Engineer: The target is ribosomal silencing factor RsfS from Alphaproteobacteria.

Target sequence: MAESLAKSLEDDKAEDLLFIDLQGKSSLADFMIIASGRSGRHVAALADHISQEAKKLTGRPASIEGMPNADWVLIDTGDVIVHLFRPEVREFYNLEKIWASDSAHMRDKAH

Starting minibinder: SPFAGMSKEEKRQLLVAILKEFMEPLRKLFDPFMARVNKEAEKRIAKTPDPNDPAVRRAVKAEVEDDYYDDFAEEKDKIYAETKRKVQ

Predicted starting complex, target first:
């Protein structure tokens, strides 16, 4: 399922797609995808398409958080949590740092 | 594990809830940061020979972001540390 969602994001021209395997890092979920959209509209379109694709794959609706701002959208698709950001928002929030090593976290000034 | 007895769905919903709590204080920090960056960047861009060049605008904005980063870094790091503790 995660690979199908990643492919869907690539087909819709999401940028800087990052796939995170949380196994061994968090007991709360297995997989996470982080990607960027060029604008709030692109982020919203990606979110809509991922929700449609997840529903096709699981038969259940995804839950979506962070609309209407569409600068950080969180989509729970069941087995995978998908995060969509505008690039400036992603750079500031640096969400992947939560699961990074302490040395990488400590030297975050360069973005 | 502090999550023993939770279903897979309950664990995922807990992670979503924790991340939502992370989003709100970061948004409150991000908005003033970007307002200060944009205000200062526009002042600098106006002094350049090519104020409408997207590459110039990007470069100046990145420079100003770097200048102001330390003002916000301590509070941002507190938010991350708290969230890291909750997701582990």
């Amino acid at each position: 399922m995660a690979e199908s969602l990643a492919k869907s994001l690539e087909d819709d021209k999401a940028e800087d797609l990052l796939f995170i395997d949380l196994q061994g890092k968090s007991s709360l979920a297995d997989f996470m995808i982080i990607a960027s959209g060029r604008s709030g509209r692109h982020v919203a379109a990606l979110a809509d398409h991922i929700s449609q694709e997840a529903k096709k794959l699981t038969g259940r609706p995804a839950s979506i958080e962070g609309m209407p701002n569409a600068d950080w959208v969180l989509i729970d698709t069941g087995d995978v949590i998908v995060h969509l950001f505008r690039p400036e928002v992603r750079e500031f929030y640096n969400l992947e740092k939560i699961w990074a090593s302490d040395s990488a976290h400590m030297r975050d000034k360069a973005h | 594990s502090p999550f023993a007895g939770m279903s897979k769905e309950e664990k995922r919903q807990l992670l979503v809830a924790i991340l939502k709590e992370f989003m709100e204080p970061l948004r409150k920090l991000f908005d003033p940061f970007m307002a200060r960056v944009n205000k200062e960047a526009e002042k600098r861009i106006a002094k350049t020979p090519d104020p409408n060049d997207p590459a110039v605008r990007r470069a100046v904005k990145a420079e100003v972001e770097d200048d102001y980063y330390d003002d916000f870094a301590e509070e941002k790091d507190k938010i991350y540390a708290e969230t890291k503790r909750k997701v582990q």

Analyst: Every structure and every effect on binding here is computed, not measured.

Engineer: In the model, does the binder swap Y69L tighten or loosen the complex?

Analyst: It tightens the modelled complex, so this variant becomes the parent, the design that further swaps build on and are compared with. Tyrosine, on the binder's second helix, lies against target K109. Leucine instead meets target E91 and F92, and binder F72 joins it on F92. More nonpolar cover around that ring probably explains the gain.

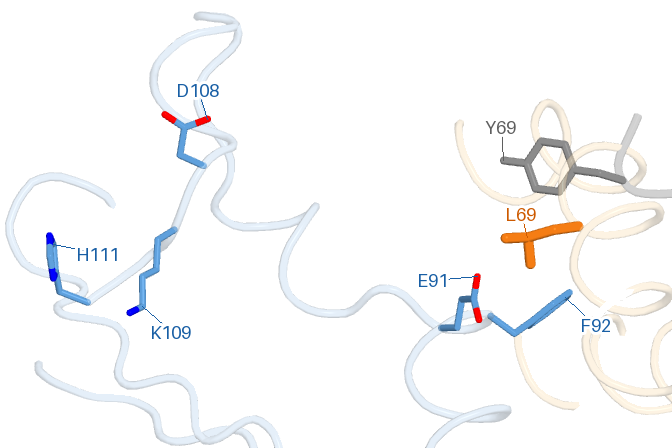
Y69L near target E91, F92 and K109, with the old side chain gray, the new one orange and target residues blue. Throughout, dashed lines are the polar contacts of just the one model drawn; the text goes by what most predictions agree on, which may be fewer bonds.

Engineer: Is K84W likely to gain or lose affinity?

Analyst: It is predicted to lose affinity, so lysine stays. Both side chains rest on target I98 from near the end of the second helix, while elsewhere binder L69 loses touch with target E91. These contacts do not clearly explain the loss.

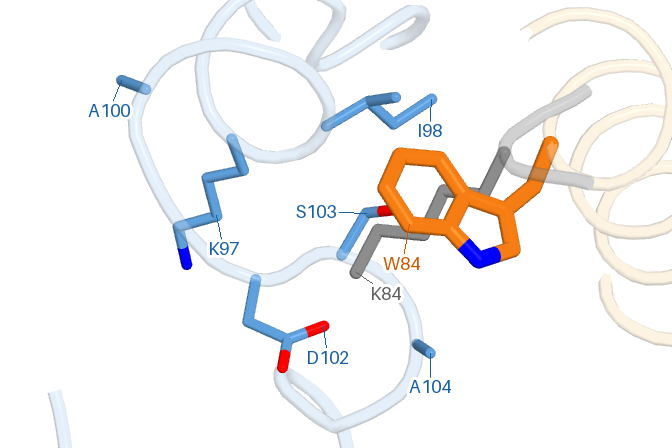
K84W beside target K97, I98 and D102.

Engineer: Is L29P harmful or helpful to the complex?

Analyst: Harmful in the prediction, and the parent keeps leucine. From the first helix, leucine sits against target F92, which proline only grazes. Binder K76 also stops packing there, and new contacts from binder F22 and Y80 do not compensate. Proline lacks a backbone amide hydrogen, so it may unsettle the helix too.

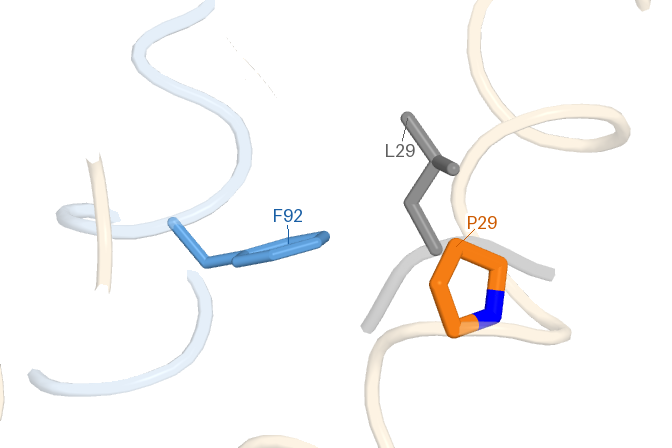
L29P next to target F92.

Engineer: Does R12D make the modelled complex tighter or looser?

Analyst: Far looser, so it is dropped. In the parent, this first-helix arginine forms a salt bridge with target D76, hydrogen-bonds to the backbone of target G78 and lies against target I81. The variant cannot be placed reliably on the target, so its contacts are unknown. A short, negative side chain would presumably forfeit the arginine's bonds and repel D76.

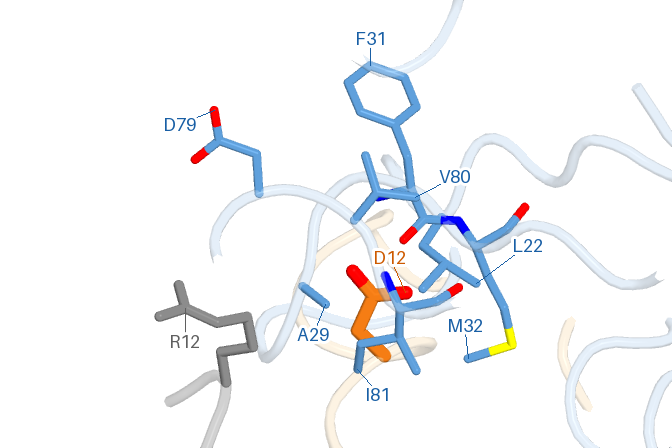
R12D laid onto the parent's pose, near target A29, D79 and I81.

Engineer: Would you expect F30L to gain or lose affinity?

Analyst: Likely neither; predicted affinity holds, and the parent stands. Phenylalanine and leucine both reach from the first helix to target V89, F92 and Y93. This patch seems content with a nonpolar partner, aromatic or not.

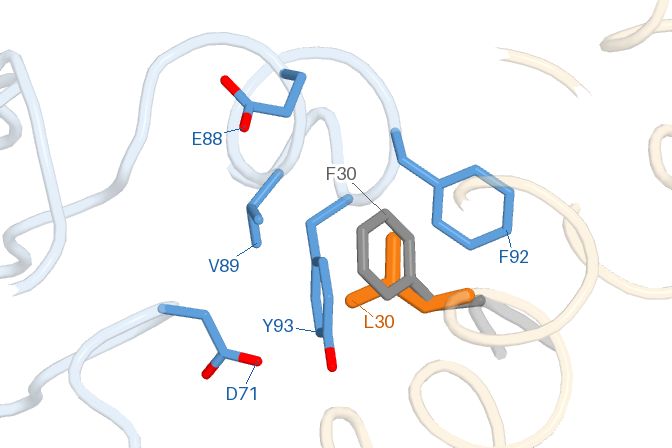
F30L facing target V89, F92 and Y93.

Engineer: Does F33E harm or help?

Analyst: It harms predicted binding and is set aside. The first-helix phenylalanine leans on target F92, whereas glutamate finds no lasting partner. Binder L29 also loses F92, and binder L69 loses target E91. A charge in place of the ring appears to disturb the surrounding hydrophobic cluster.

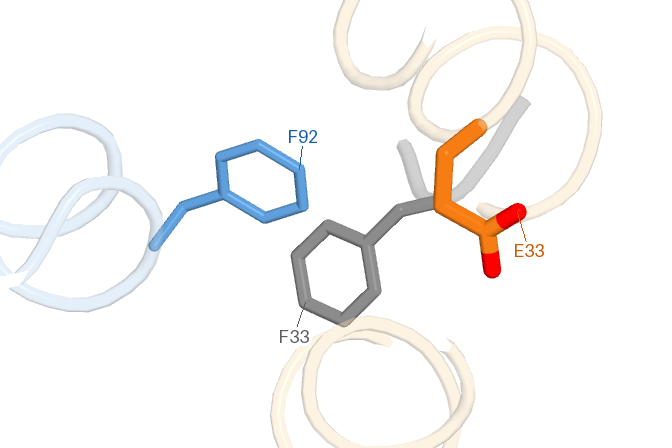
F33E beside target F92.

Engineer: In the model, does K11I tighten or loosen the complex?

Analyst: It loosens the modelled complex greatly, so lysine remains. Lysine, early in the first helix, lies along target L28, but isoleucine meets target S27. The neighbours rearrange as well: binder F3 leaves target L28, binder R12 and L19 pick it up, and binder R12 and L15 lose target I81. The branched side chain may shift how this whole target loop is seated.

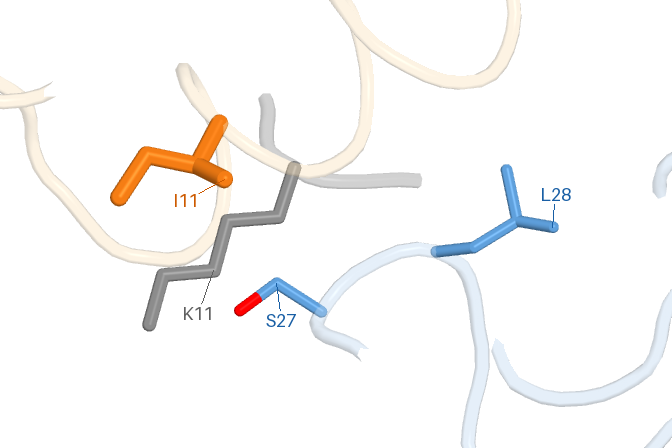
K11I with target S27 and L28.

Engineer: Assess whether K11E is likely to gain or lose affinity.

Analyst: Likely to lose it, by the prediction, and the parent is unchanged. Glutamate keeps lysine's contact with target L28, but binder V87 loses its backbone hydrogen bond to target S26. Both replacements alter contacts with the same loop, which suggests that touching L28 is only part of fitting it.

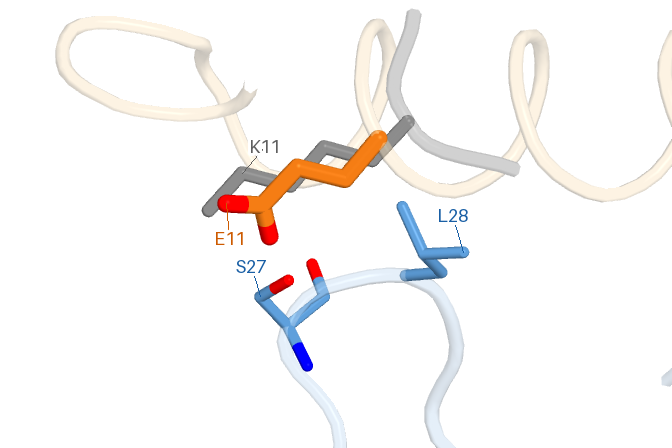
K11E alongside target S27 and L28.

Engineer: Is E24D harmful or helpful?

Analyst: Neither; it is roughly neutral in the model and is not carried forward. Neither acid makes a stable target contact from this first-helix position, so shortening the side chain while keeping its charge probably matters little.

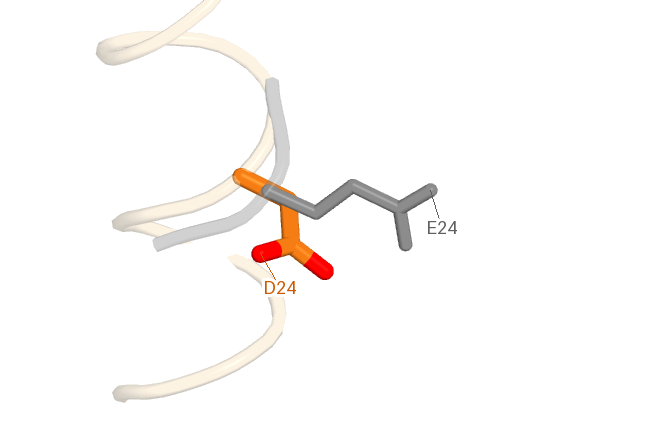
E24D, with no target residue close enough to draw.

Engineer: Does M23R tighten or loosen the predicted complex?

Analyst: It tightens it in the model, and joins Y69L in the parent. Methionine, midway along the first helix, rests on target W72. Arginine keeps that contact and extends to target Y93. Its long chain and flat, positive tip suit aromatic rings, which may account for the improvement.

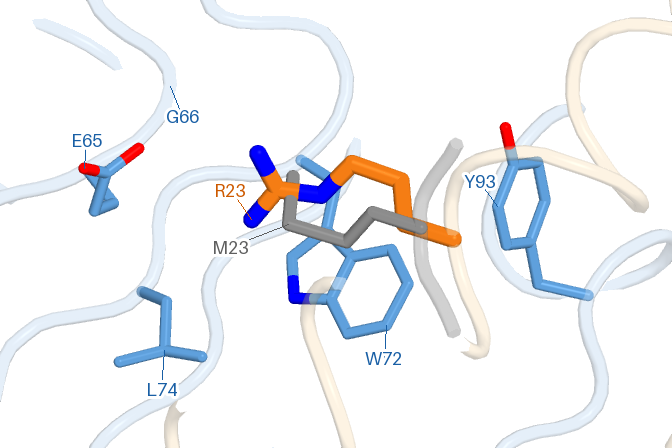
M23R near target E65, W72 and Y93.

Engineer: Should L15Y gain or lose affinity?

Analyst: It is expected to lose affinity, so leucine stays. Leucine sits on the first helix against target L28 and I81. Tyrosine retains both and adds target A29, M32 and W99, so lost contacts are not the explanation. Perhaps its bulk or its polar hydroxyl is awkward in this hydrophobic site.

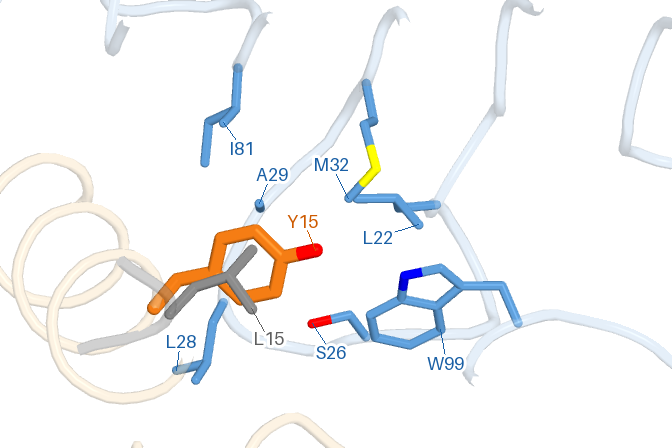
L15Y among target L28, A29, M32, I81 and W99.

Engineer: Would R23F hurt or help the complex?

Analyst: Neither; computed binding is about the same, and arginine remains. Phenylalanine keeps target W72 and Y93 and adds target H83, F85 and L95. However, binder F22 loses target W72, and binder R27 loses a backbone hydrogen bond to target Y93. The gains and losses may cancel.

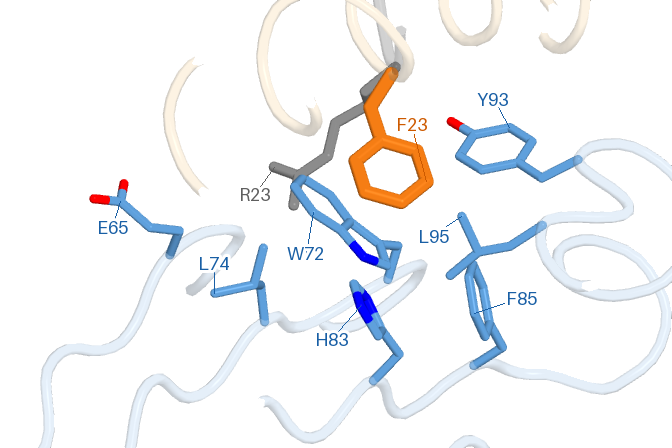
R23F among target W72, H83, F85, Y93 and L95.

Engineer: In the model, does L26M tighten or loosen the complex?

Analyst: It tightens the predicted complex, making the parent Y69L+M23R+L26M. At this first-helix position, leucine touches target Y93, while methionine spans target F92 and Y93. Its longer, flexible chain plausibly fits the neighbouring rings better.

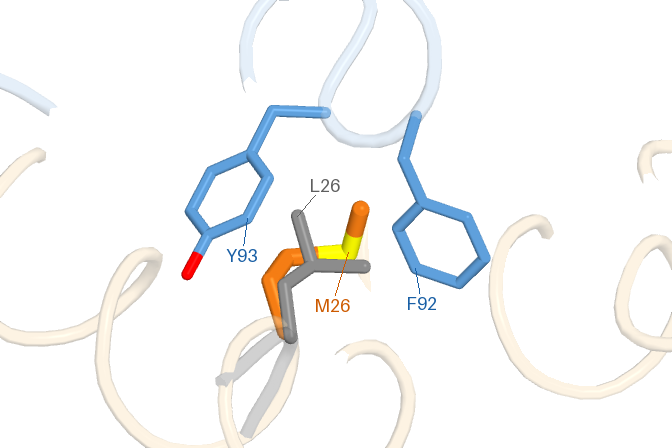
L26M against target F92 and Y93.

Engineer: Is K20L likely to raise or lower affinity?

Analyst: Probably neither; modelled affinity holds, and the parent keeps lysine. Leucine still lies against target E65 from the first helix, but cannot form lysine's salt bridge with it. That bridge seems to add little, as is common when water competes for the charges.

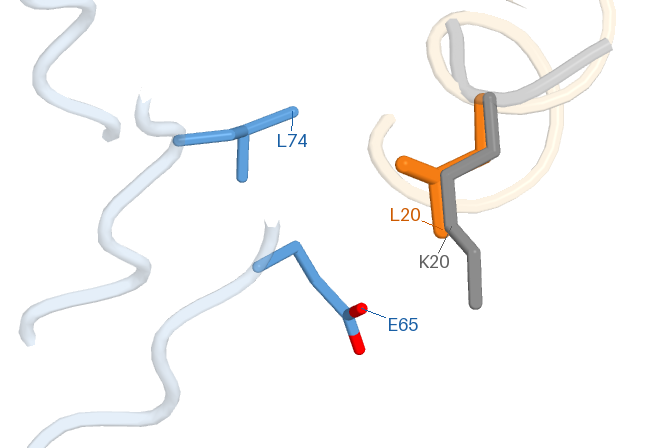
K20L near target E65 and L74.

Engineer: Is R12F harmful or helpful?

Analyst: Harmful to predicted binding, so arginine stays. Phenylalanine still packs against target D76 and I81, but the salt bridge to D76 and the hydrogen bond to target G78 disappear. Binder K8 also loses its salt bridge with target D30. Taken with R12D, this suggests that the site favors arginine's charge and hydrogen bonding, which bulk alone cannot replace.

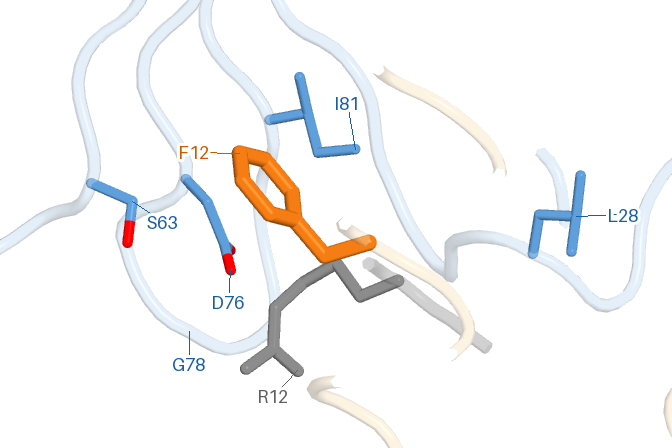
R12F beside target D76, G78 and I81.

Engineer: Does M26W tighten or loosen the complex?

Analyst: Neither; the modelled complex is about as tight, and methionine is retained. Tryptophan keeps target F92 and Y93 and reaches target L95, and new contacts elsewhere include a salt bridge from binder E9 to target R60. But binder F22 loses target W72, L95 and I98. The large ring may gain ground at its neighbour's expense.

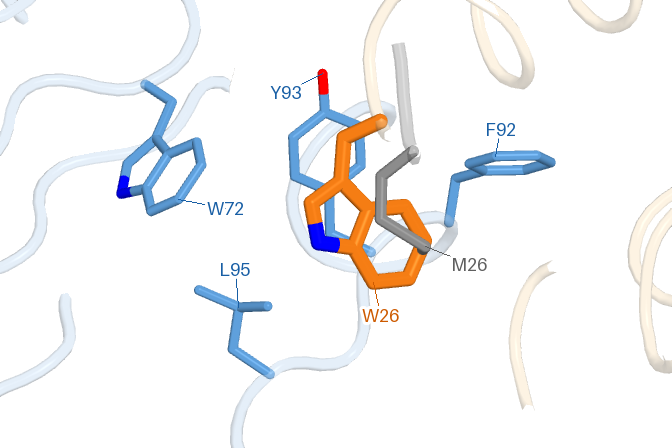
M26W among target W72, F92, Y93 and L95.

Engineer: Assess whether A59V is likely to gain or lose affinity.

Analyst: Likely neither; predicted affinity holds, and the parent stands. Neither alanine nor valine engages the target consistently from this spot on the second helix, so the extra nonpolar surface apparently goes unused.

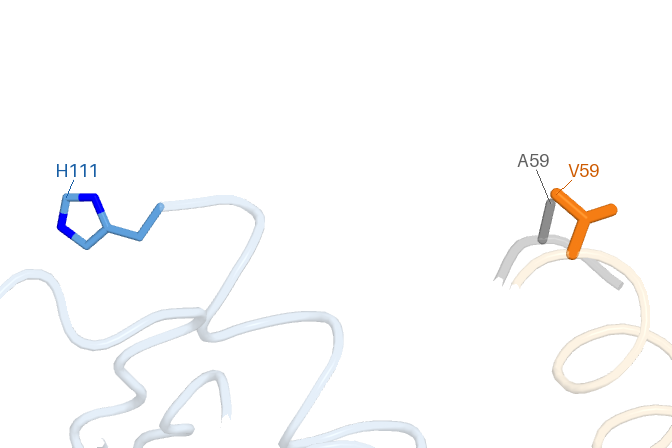
A59V with target H111.

Engineer: Which design comes out best overall?

Analyst: Y69L+M23R+L26M, which is predicted to bind far better than the start and has a confidently modelled interface.

Its sequence: SPFAGMSKEEKRQLLVAILKEFREPMRKLFDPFMARVNKEAEKRIAKTPDPNDPAVRRAVKAEVEDDYLDDFAEEKDKIYAETKRKVQ

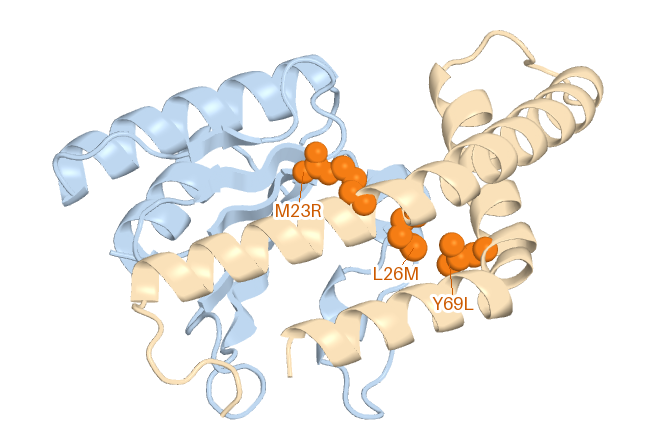
The whole final complex, with the target pale blue, the binder pale orange and the side chains changed by Y69L+M23R+L26M as orange spheres.

Engineer: What does this target want from a binder?

Analyst: The predictions favor nonpolar cover around target F92 and Y93, supplied by binder M26, L29, F30, F33, L69 and F72. Leucine is preferred to tyrosine at binder position 69, and methionine to leucine at 26, where tryptophan adds no clear benefit. Position 30 accepts phenylalanine or leucine. Against target W72, binder position 23 does about equally well with arginine or phenylalanine. Arginine's contact with target Y93 is absent from the final model, so the reason for its advantage over methionine remains uncertain.

Toward the start of the first helix, the predictions favor binder R12 for target D76 and G78, binder K11 along target L28, and binder L15 against target L28 and I81. Binder positions 20, 24 and 59 tolerate the swaps tried.

In the binder, the models argue most strongly against aspartate at 12 and isoleucine at 11. They also disfavor glutamate at 11 or 33, proline at 29, and the aromatic swaps R12F, L15Y and K84W. Extra contacts alone do not ensure better predicted binding: the favored side chains suit their patch of the target and leave their neighbours' contacts intact.